# A nanobody against a helical face of an actinomycete histidine kinase

A phenylalanine, set among leucines and alanines and bordered by histidines and charged side chains, marks this helical site on a histidine kinase from Actinomycetes. All structures and binding outcomes described here are computed predictions, and none comes from an assay.

Target sequence: MSYDLPRPAGRLLLTPEDKEAPARVRRLRRLGLGEHPEPALDAFADHLARHTGAPYAMVNFIDEHRQFFAGLRVPDVRPLTTTEEAKPEIGRCMERDHGFCPHVVVRRKALVLEDVRDYPRFAGNPVVDEFGIRSYLGAPLLDTTGMVLGTVCVADIEPRAWGKAGLEAIKSTAADLVARLERRETDWFPL

Starting nanobody: QVQLVESGGGLVQAGGSLTLSCVASGRTFFLYAMGWFRQAPGKEREFVAAISPDDGRTNYADSVKGRFTISRDDAKNTVYLQMNSLKPEETAVYYCAAELYFELSSRPSEYDYWGQGTQVTVSS

The predicted pose of the binder on its target:
């Protein structure tokens, strides 16, 4: 029996329960978001990564079971960890118990992890071992109804001193992106 | 949210030069492609020029290529339009606009935020 099937119990217990996921999925469907890559969101993610100097950036929509990166930037050359060269690259889909964005969505607050190893709650997250992720900066995409649609985030395989400036920038970035997503979709297809 | 304020308009003789400025509010200017549009009385709003964030790529309407130059200064949250060899038909209100998704679009409908405009008058 392959052990790749099981999620470690500690990791499952640390990812928060998401009671609003069914309502979020209905909201996302109404907006036409979260099921397909979008070239504009990929361009947005690429720009965010270049501006911050981080190798990874995502626009992430989360359902009850999975995360979908509708906007995704990965580095042109896979960043190799100092210990292993064969780590997989981050793809468009991620299990809900992976990464830090599920915490942002449920908490409805930005998350600043300058070094994930400094935080026992996050140090054991699968993305640390599987992808070498060491730092994370993310904010919730909070819409006008009070729903968190998803997240916008950057990540690095090195610690990063995001600081207060980073926190303010990612929160402002999230607010601007949500305003665009709501207005464009709402104006085009009123219900 | 981004607020845009244009300045630098005025009266200029045909063949003259003028520089327009547009100051943007907020900490997210780096996310936006910036554009200039113009509208003469009774006409549709017309694309003039656009500039991408960070990499400085530009797009110009054919009618202004070689005479107008768009530039940006991210430290000052400002975009500029240098207009040389001005023609009387370029008399219009000039608008600054911002677009979040970094496309250098010539369509006004693609731009999220607009300034109030600055009048440019080119006399014969």
């Amino acid at each position: 029996m392959s052990y790749d099937l099981p999620r470690p119990a500690g990791r499952l217990l640390l990812t928060p329960e998401d009671k609003e996921a069914p309502a979020r999925v209905r909201r996302l469907r109404r907006l036409g978001l979260g099921e397909h890559p979008e070239p504009a969101l990929d361009a947005f993610a690429d720009h965010l990564a270049r501006h911050t100097g981080a190798p990874y950036a995502m626009v992430n929509f989360i359902d009850e079971h999975r995360q979908f990166f509708a906007g995704l930037r990965v580095p042109d050359v896979r960043p190799l960890t100092t210990t292993e060269e064969a780590k997989p690259e981050i793809g468009r889909c991620m299990e809900r118990d992976h990464g830090f964005c599920p915490h942002v969505v449920v908490r409805r607050k930005a998350l600043v992890l300058e070094d994930v190893r400094d935080y026992p709650r996050f140090a054991g997250n699968p993305v640390v071992d599987e992808f070498g992720i060491r730092s994370y900066l993310g904010a919730p995409l909070l819409d006008t109804t009070g729903m968190v649609l998803g997240t916008v985030c950057v990540a690095d395989i090195e610690p990063r001193a995001w600081g207060k400036a980073g926190l303010e920038a990612i929160k402002s970035t999230a607010a601007d992106l949500v305003a665009r997503l709501e207005r464009r979709e709402t104006d085009w297809f009123p219900l | 949210q981004v607020q845009l304020v244009e300045s630098g308009g005025g009266l200029v003789q045909a063949g003259g030069s003028l520089t327009l400025s547009c100051v943007a509010s907020g900490r997210t200017f780096f996310l936006y492609a910036m554009g200039w549009f113009r509208q003469a009385p009774g006409k549709e709003r017309e694309f003039v020029a656009a500039i991408s964030p960070d990499d400085g790529r530009t797009n110009y309407a054919d009618s202004v290529k070689g005479r107008f130059t768009i530039s940006r200064d991210d430290a000052k949250n400002t975009v500029y339009l240098q207009m040389n060899s001005l023609k009387p038909e370029e008399t219009a209100v000039y608008y600054c606009a911002a677009e979040l998704y970094f496309e250098l679009s010539s369509r006004p409908s693609e731009y999220d935020y607009w300034g109030q405009g600055t009048q440019v008058t080119v006399s014969s």

Numbering is sequential along each chain rather than by an antibody scheme. Every swap is in the nanobody, and each design is compared with the incumbent, the best design up to that point.

## CDR1 and CDR3 around target F44 and D176

For the Y32G/Y101D/F102L design, binding to the target probably deteriorates sharply. In the incumbent, CDR1 residue Y32 rests against target D176 and hydrogen bonds to it, while in CDR3, F102 lies against target F44 and Y101 grazes it. The variant has no reliable pose. Glycine cannot supply that bond, and aspartate puts a charge by a nonpolar ring, but the effects cannot be separated.

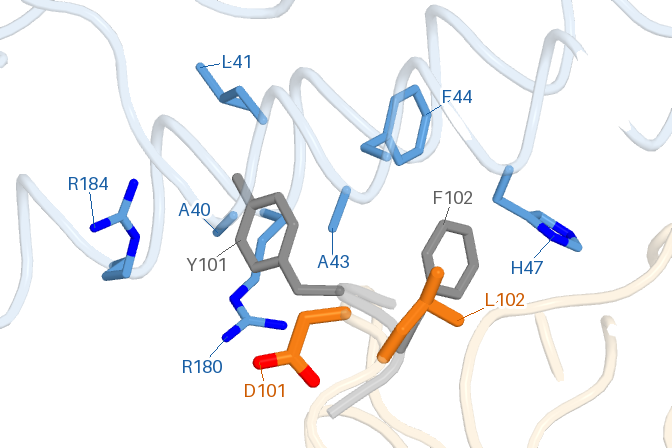
Y101D and F102L near target F44, H47 and R180, with the variant laid onto the earlier pose, old side chains gray, new ones orange and target residues blue. These views use one predicted model apiece and draw its polar contacts as dashes; the text counts only contacts that most of the models share.

Engineered into the incumbent, L31M is predicted to loosen binding. L31 of CDR1 sits against target F44 and T173, whereas the methionine version cannot be placed with confidence. A more flexible chain may anchor the loop less well in this background.

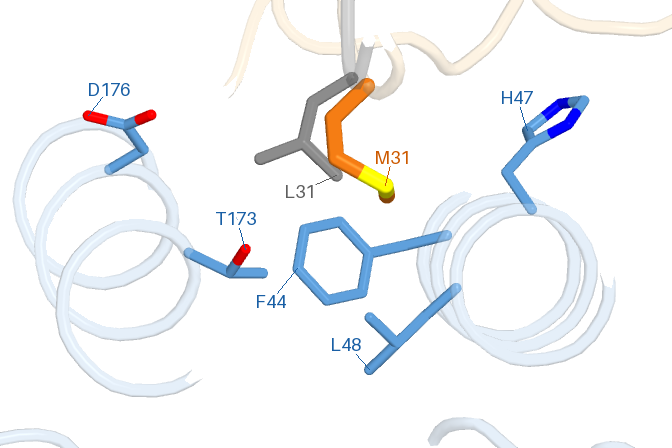
L31M beside target F44, H47, L48 and T173.

The computed effect of T28S on binding is strongly unfavorable. T28 of CDR1 lies against target S172 and D176 and hydrogen bonds to the latter. Serine keeps the hydroxyl but lacks the methyl group, which may matter here, although the variant's pose is too uncertain to tell.

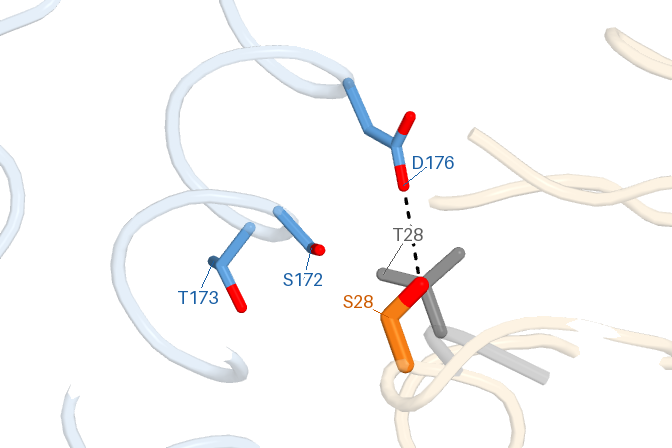
T28S beside target S172, T173 and D176.

With Y101K, binding probably weakens. The tyrosine only brushes target F44, and the lysine variant finds no dependable pose. A positive charge plausibly suits neither that nonpolar neighborhood nor the nearby target R180.

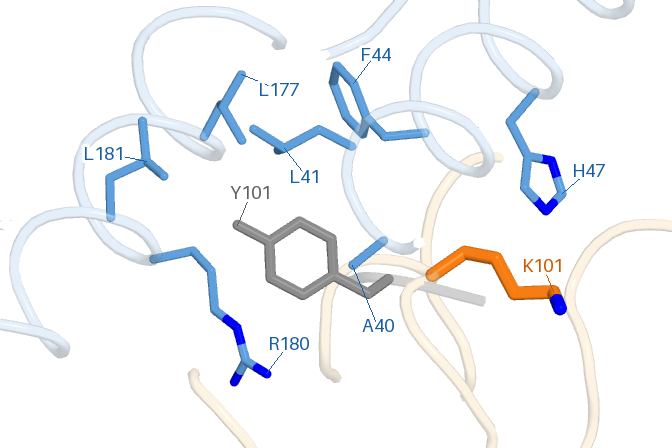
Y101K near target F44, L177 and R180.

## CDR3 carboxylates and CDR1 position 28

Introducing E99D is expected to loosen binding greatly. E99 of CDR3 has no lasting contact with the target, yet shortening it leaves the pose unresolved. The contacts do not explain this, though a role in shaping the loop is possible.

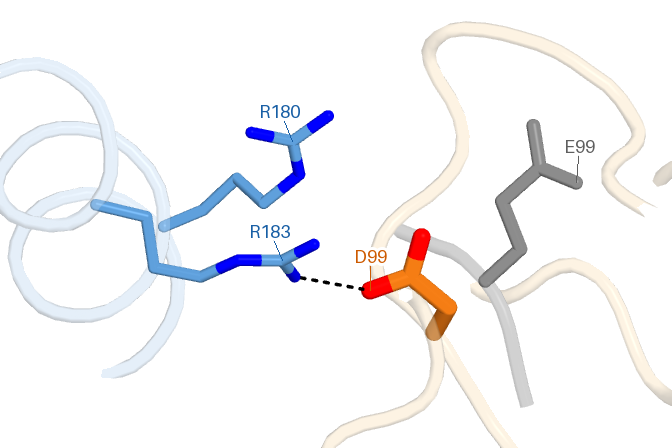
E99D with target R180 and R183.

The predicted effect of T28Y/F102S/E110R is also strongly unfavorable. The design replaces the small hydroxyl residue bonded to target D176 with a bulky ring, removes an aromatic partner of target F44, and reverses a CDR3 charge that skims target R180. No trustworthy pose emerges, and any of the three swaps could be responsible.

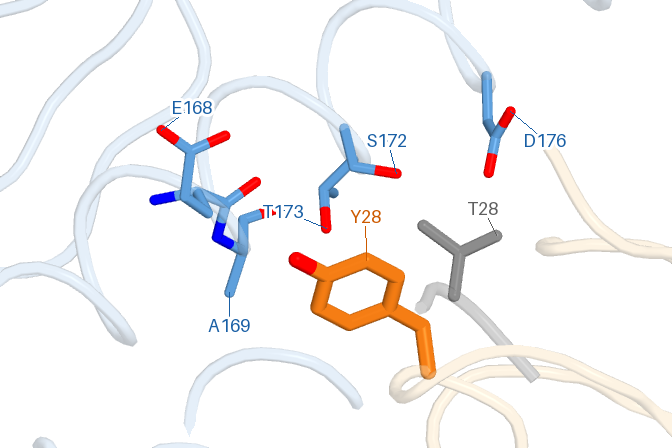
T28Y near target A169, S172, T173 and D176.

For T28R, binding probably falls steeply. Arginine could in principle pair with target D176, but the model settles on no arrangement. The long side chain may not fit where threonine nestles against the helix.

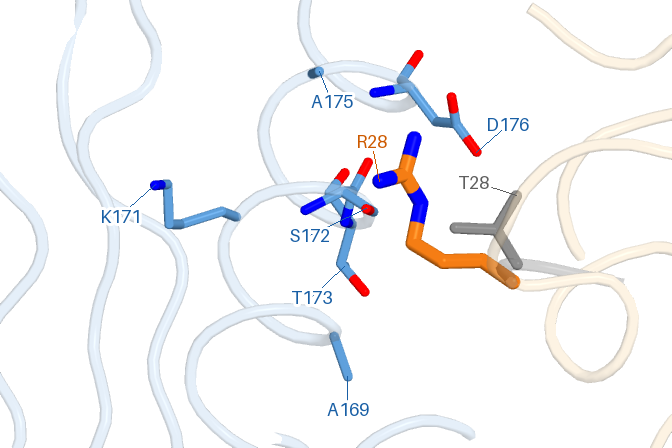
T28R near target S172, T173 and D176, with the variant laid onto the earlier pose.

Placed in the incumbent, D112E loosens predicted binding by a wide margin. D112 of CDR3 forms a salt bridge with target R180, while the glutamate variant lacks a credible pose. Since the charge is retained, the reach of the carboxylate seems to matter.

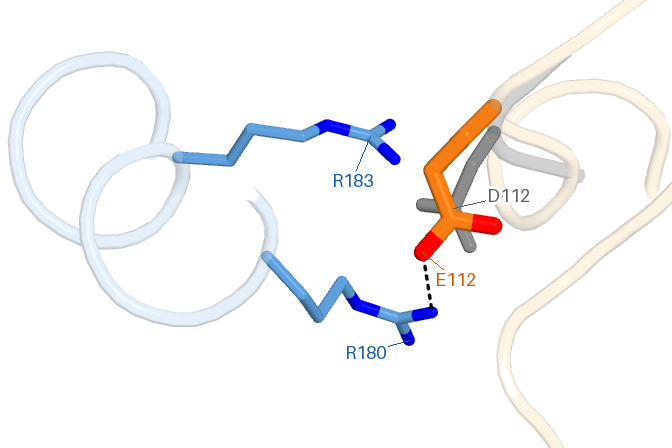
D112E facing target R180 and R183.

The modelled effect of T28V is heavily unfavorable. Valine has nearly the shape of threonine but cannot hydrogen bond to target D176 through its side chain, and the pose becomes indeterminate. The hydroxyl thus appears important. None of these designs is kept, so the starting nanobody remains the incumbent.

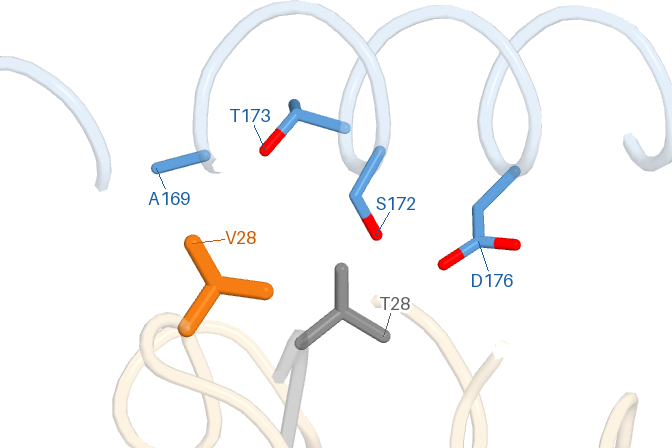
T28V beside target S172, T173 and D176.

## The helix bearing target F44, H47 and H51

For T28S/L31M/Y101L, binding probably improves, and this design becomes the incumbent. S28 keeps the hydrogen bond to target D176 and the contact with S172. M31 gives up target T173 but lies across F44, H47 and L48. Where Y101 hardly met target F44, L101 engages A40, F44 and R180, as suits a compact hydrophobic side chain on a largely nonpolar patch.

Both T28S and L31M are predicted to be harmful alone, so their effects depend on context. The leucine may support a pose that accommodates them, but Y101L is never tried by itself and cannot be given sole credit.

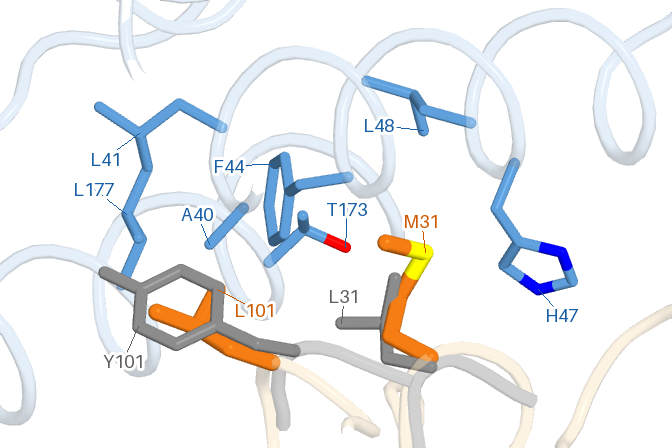
L31M and Y101L near target A40, F44, H47 and L48.

Added to this incumbent, D54S is predicted to tighten binding substantially and is carried forward. By this stage D54 of CDR2 merely leans on target H47, whereas serine hydrogen bonds to it and also reaches R50. A small neutral hydroxyl may fit this edge better than a carboxylate, which forms no salt bridge with target R50.

Other contacts shift as well. Nanobody L101 gains target L177, and nanobody E103 meets and hydrogen bonds to target H47. Nanobody F30 loses its backbone bond to that histidine, and F102 leaves target A43 and F44.

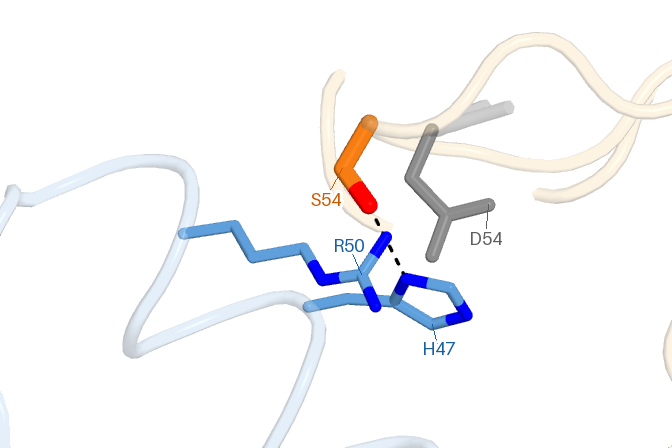
D54S beside target H47 and R50.

The computed effect of F30M is markedly unfavorable. The ring of F30 in CDR1 bridges the two helices, touching target L48, H51 and A169, and the methionine variant has no secure pose. Hydrophobicity alone seems insufficient, perhaps because the site needs a broad, rigid side chain.

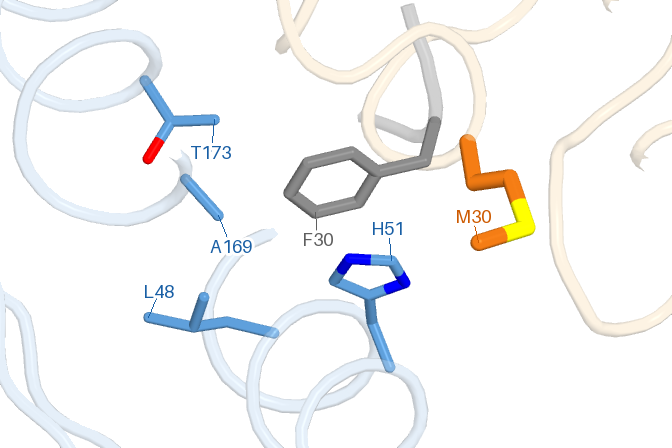
F30M near target L48, H51 and A169.

With L101I, binding probably deteriorates severely. Leucine spans target F44, L177 and R180, but isoleucine retains only F44. Nanobody S54 also loses target R50, and E103 loses both its hydrogen bond and its contact with target H47. Branching next to the backbone may shorten the side chain's reach and displace the loop.

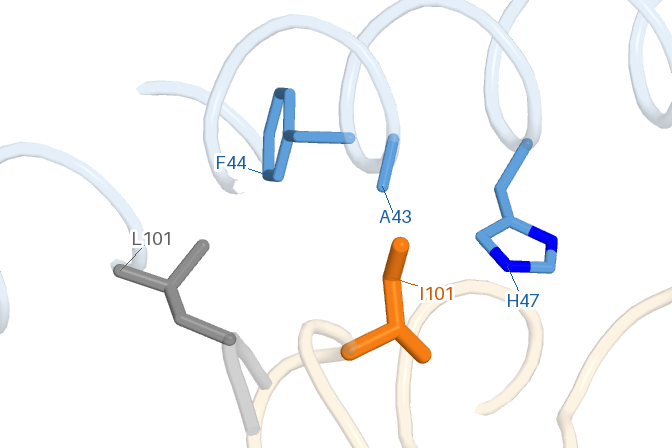
L101I near target A43, F44 and H47, with the old binder laid onto the new pose.

## The surface around target D176 and R180

Built into the incumbent, F102G is expected to tighten binding and is retained. F102 now rests only on target R180, and glycine makes no persistent contact, but neighboring L101 gains target L41. Removing the ring, or freeing the backbone, may let the leucine settle further between the helices.

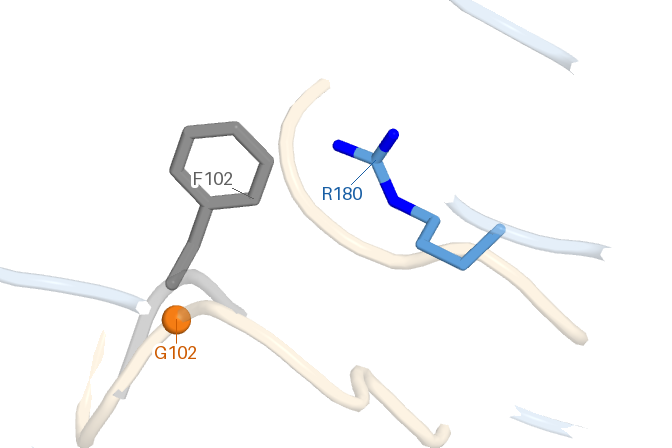
F102G beside target R180.

The predicted effect of R27E/Y32R/L101F is strongly unfavorable, and the incumbent stands. In CDR1, R27 has a salt bridge with target E168, which E27 exchanges for a contact with S172. R32 forms a salt bridge with target D176 in place of the tyrosine's hydrogen bond and close contact. F101 keeps target L41, L177 and R180 and adds A40, but loses F44, while nanobody L100 picks up R180. The new contacts apparently fail to offset the losses, although no single swap can be blamed.

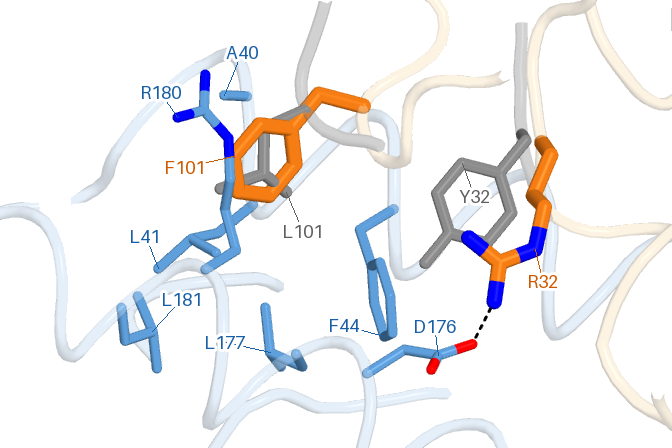
L101F and Y32R near target L41, F44, D176 and R180.

## The assembled interface

The best design carries T28S/L31M/D54S/Y101L/F102G. It is predicted to bind far better than the starting nanobody, and its interface is modelled with confidence.

Its sequence: QVQLVESGGGLVQAGGSLTLSCVASGRSFFMYAMGWFRQAPGKEREFVAAISPSDGRTNYADSVKGRFTISRDDAKNTVYLQMNSLKPEETAVYYCAAELLGELSSRPSEYDYWGQGTQVTVSS

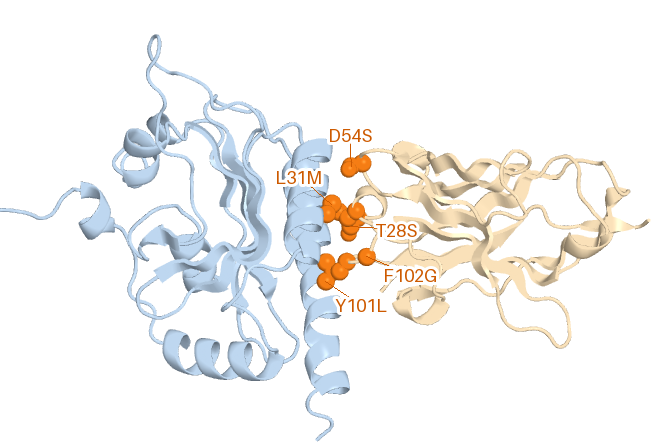
The whole final complex, with the target pale blue, the binder pale orange and side chains that differ from the start as orange spheres.

The predictions favor a hydrophobic center, with nanobody M31, L100 and L101 gathered around target F44 and the ring of F30 against target H51 and A169. Leucine suits position 101, where it also reaches target L41, L177 and R180, and glycine suits position 102 once that ring has left F44.

At the rim, they favor small hydroxyl side chains: S28 for target S172 and D176, and S54 for target H47, which nanobody P53 and E103 also engage. The best design retains Y32 against target D176 and salt bridges at both ends, from R27 to target E168 and from D112 to target R180 and R183.

The models argue against charge or isoleucine at position 101, a bulky or hydroxyl-free residue at 28, methionine at 30, and altered carboxylate length at 99 or 112. They favor serine at 28 and methionine at 31 only in combination with leucine at 101.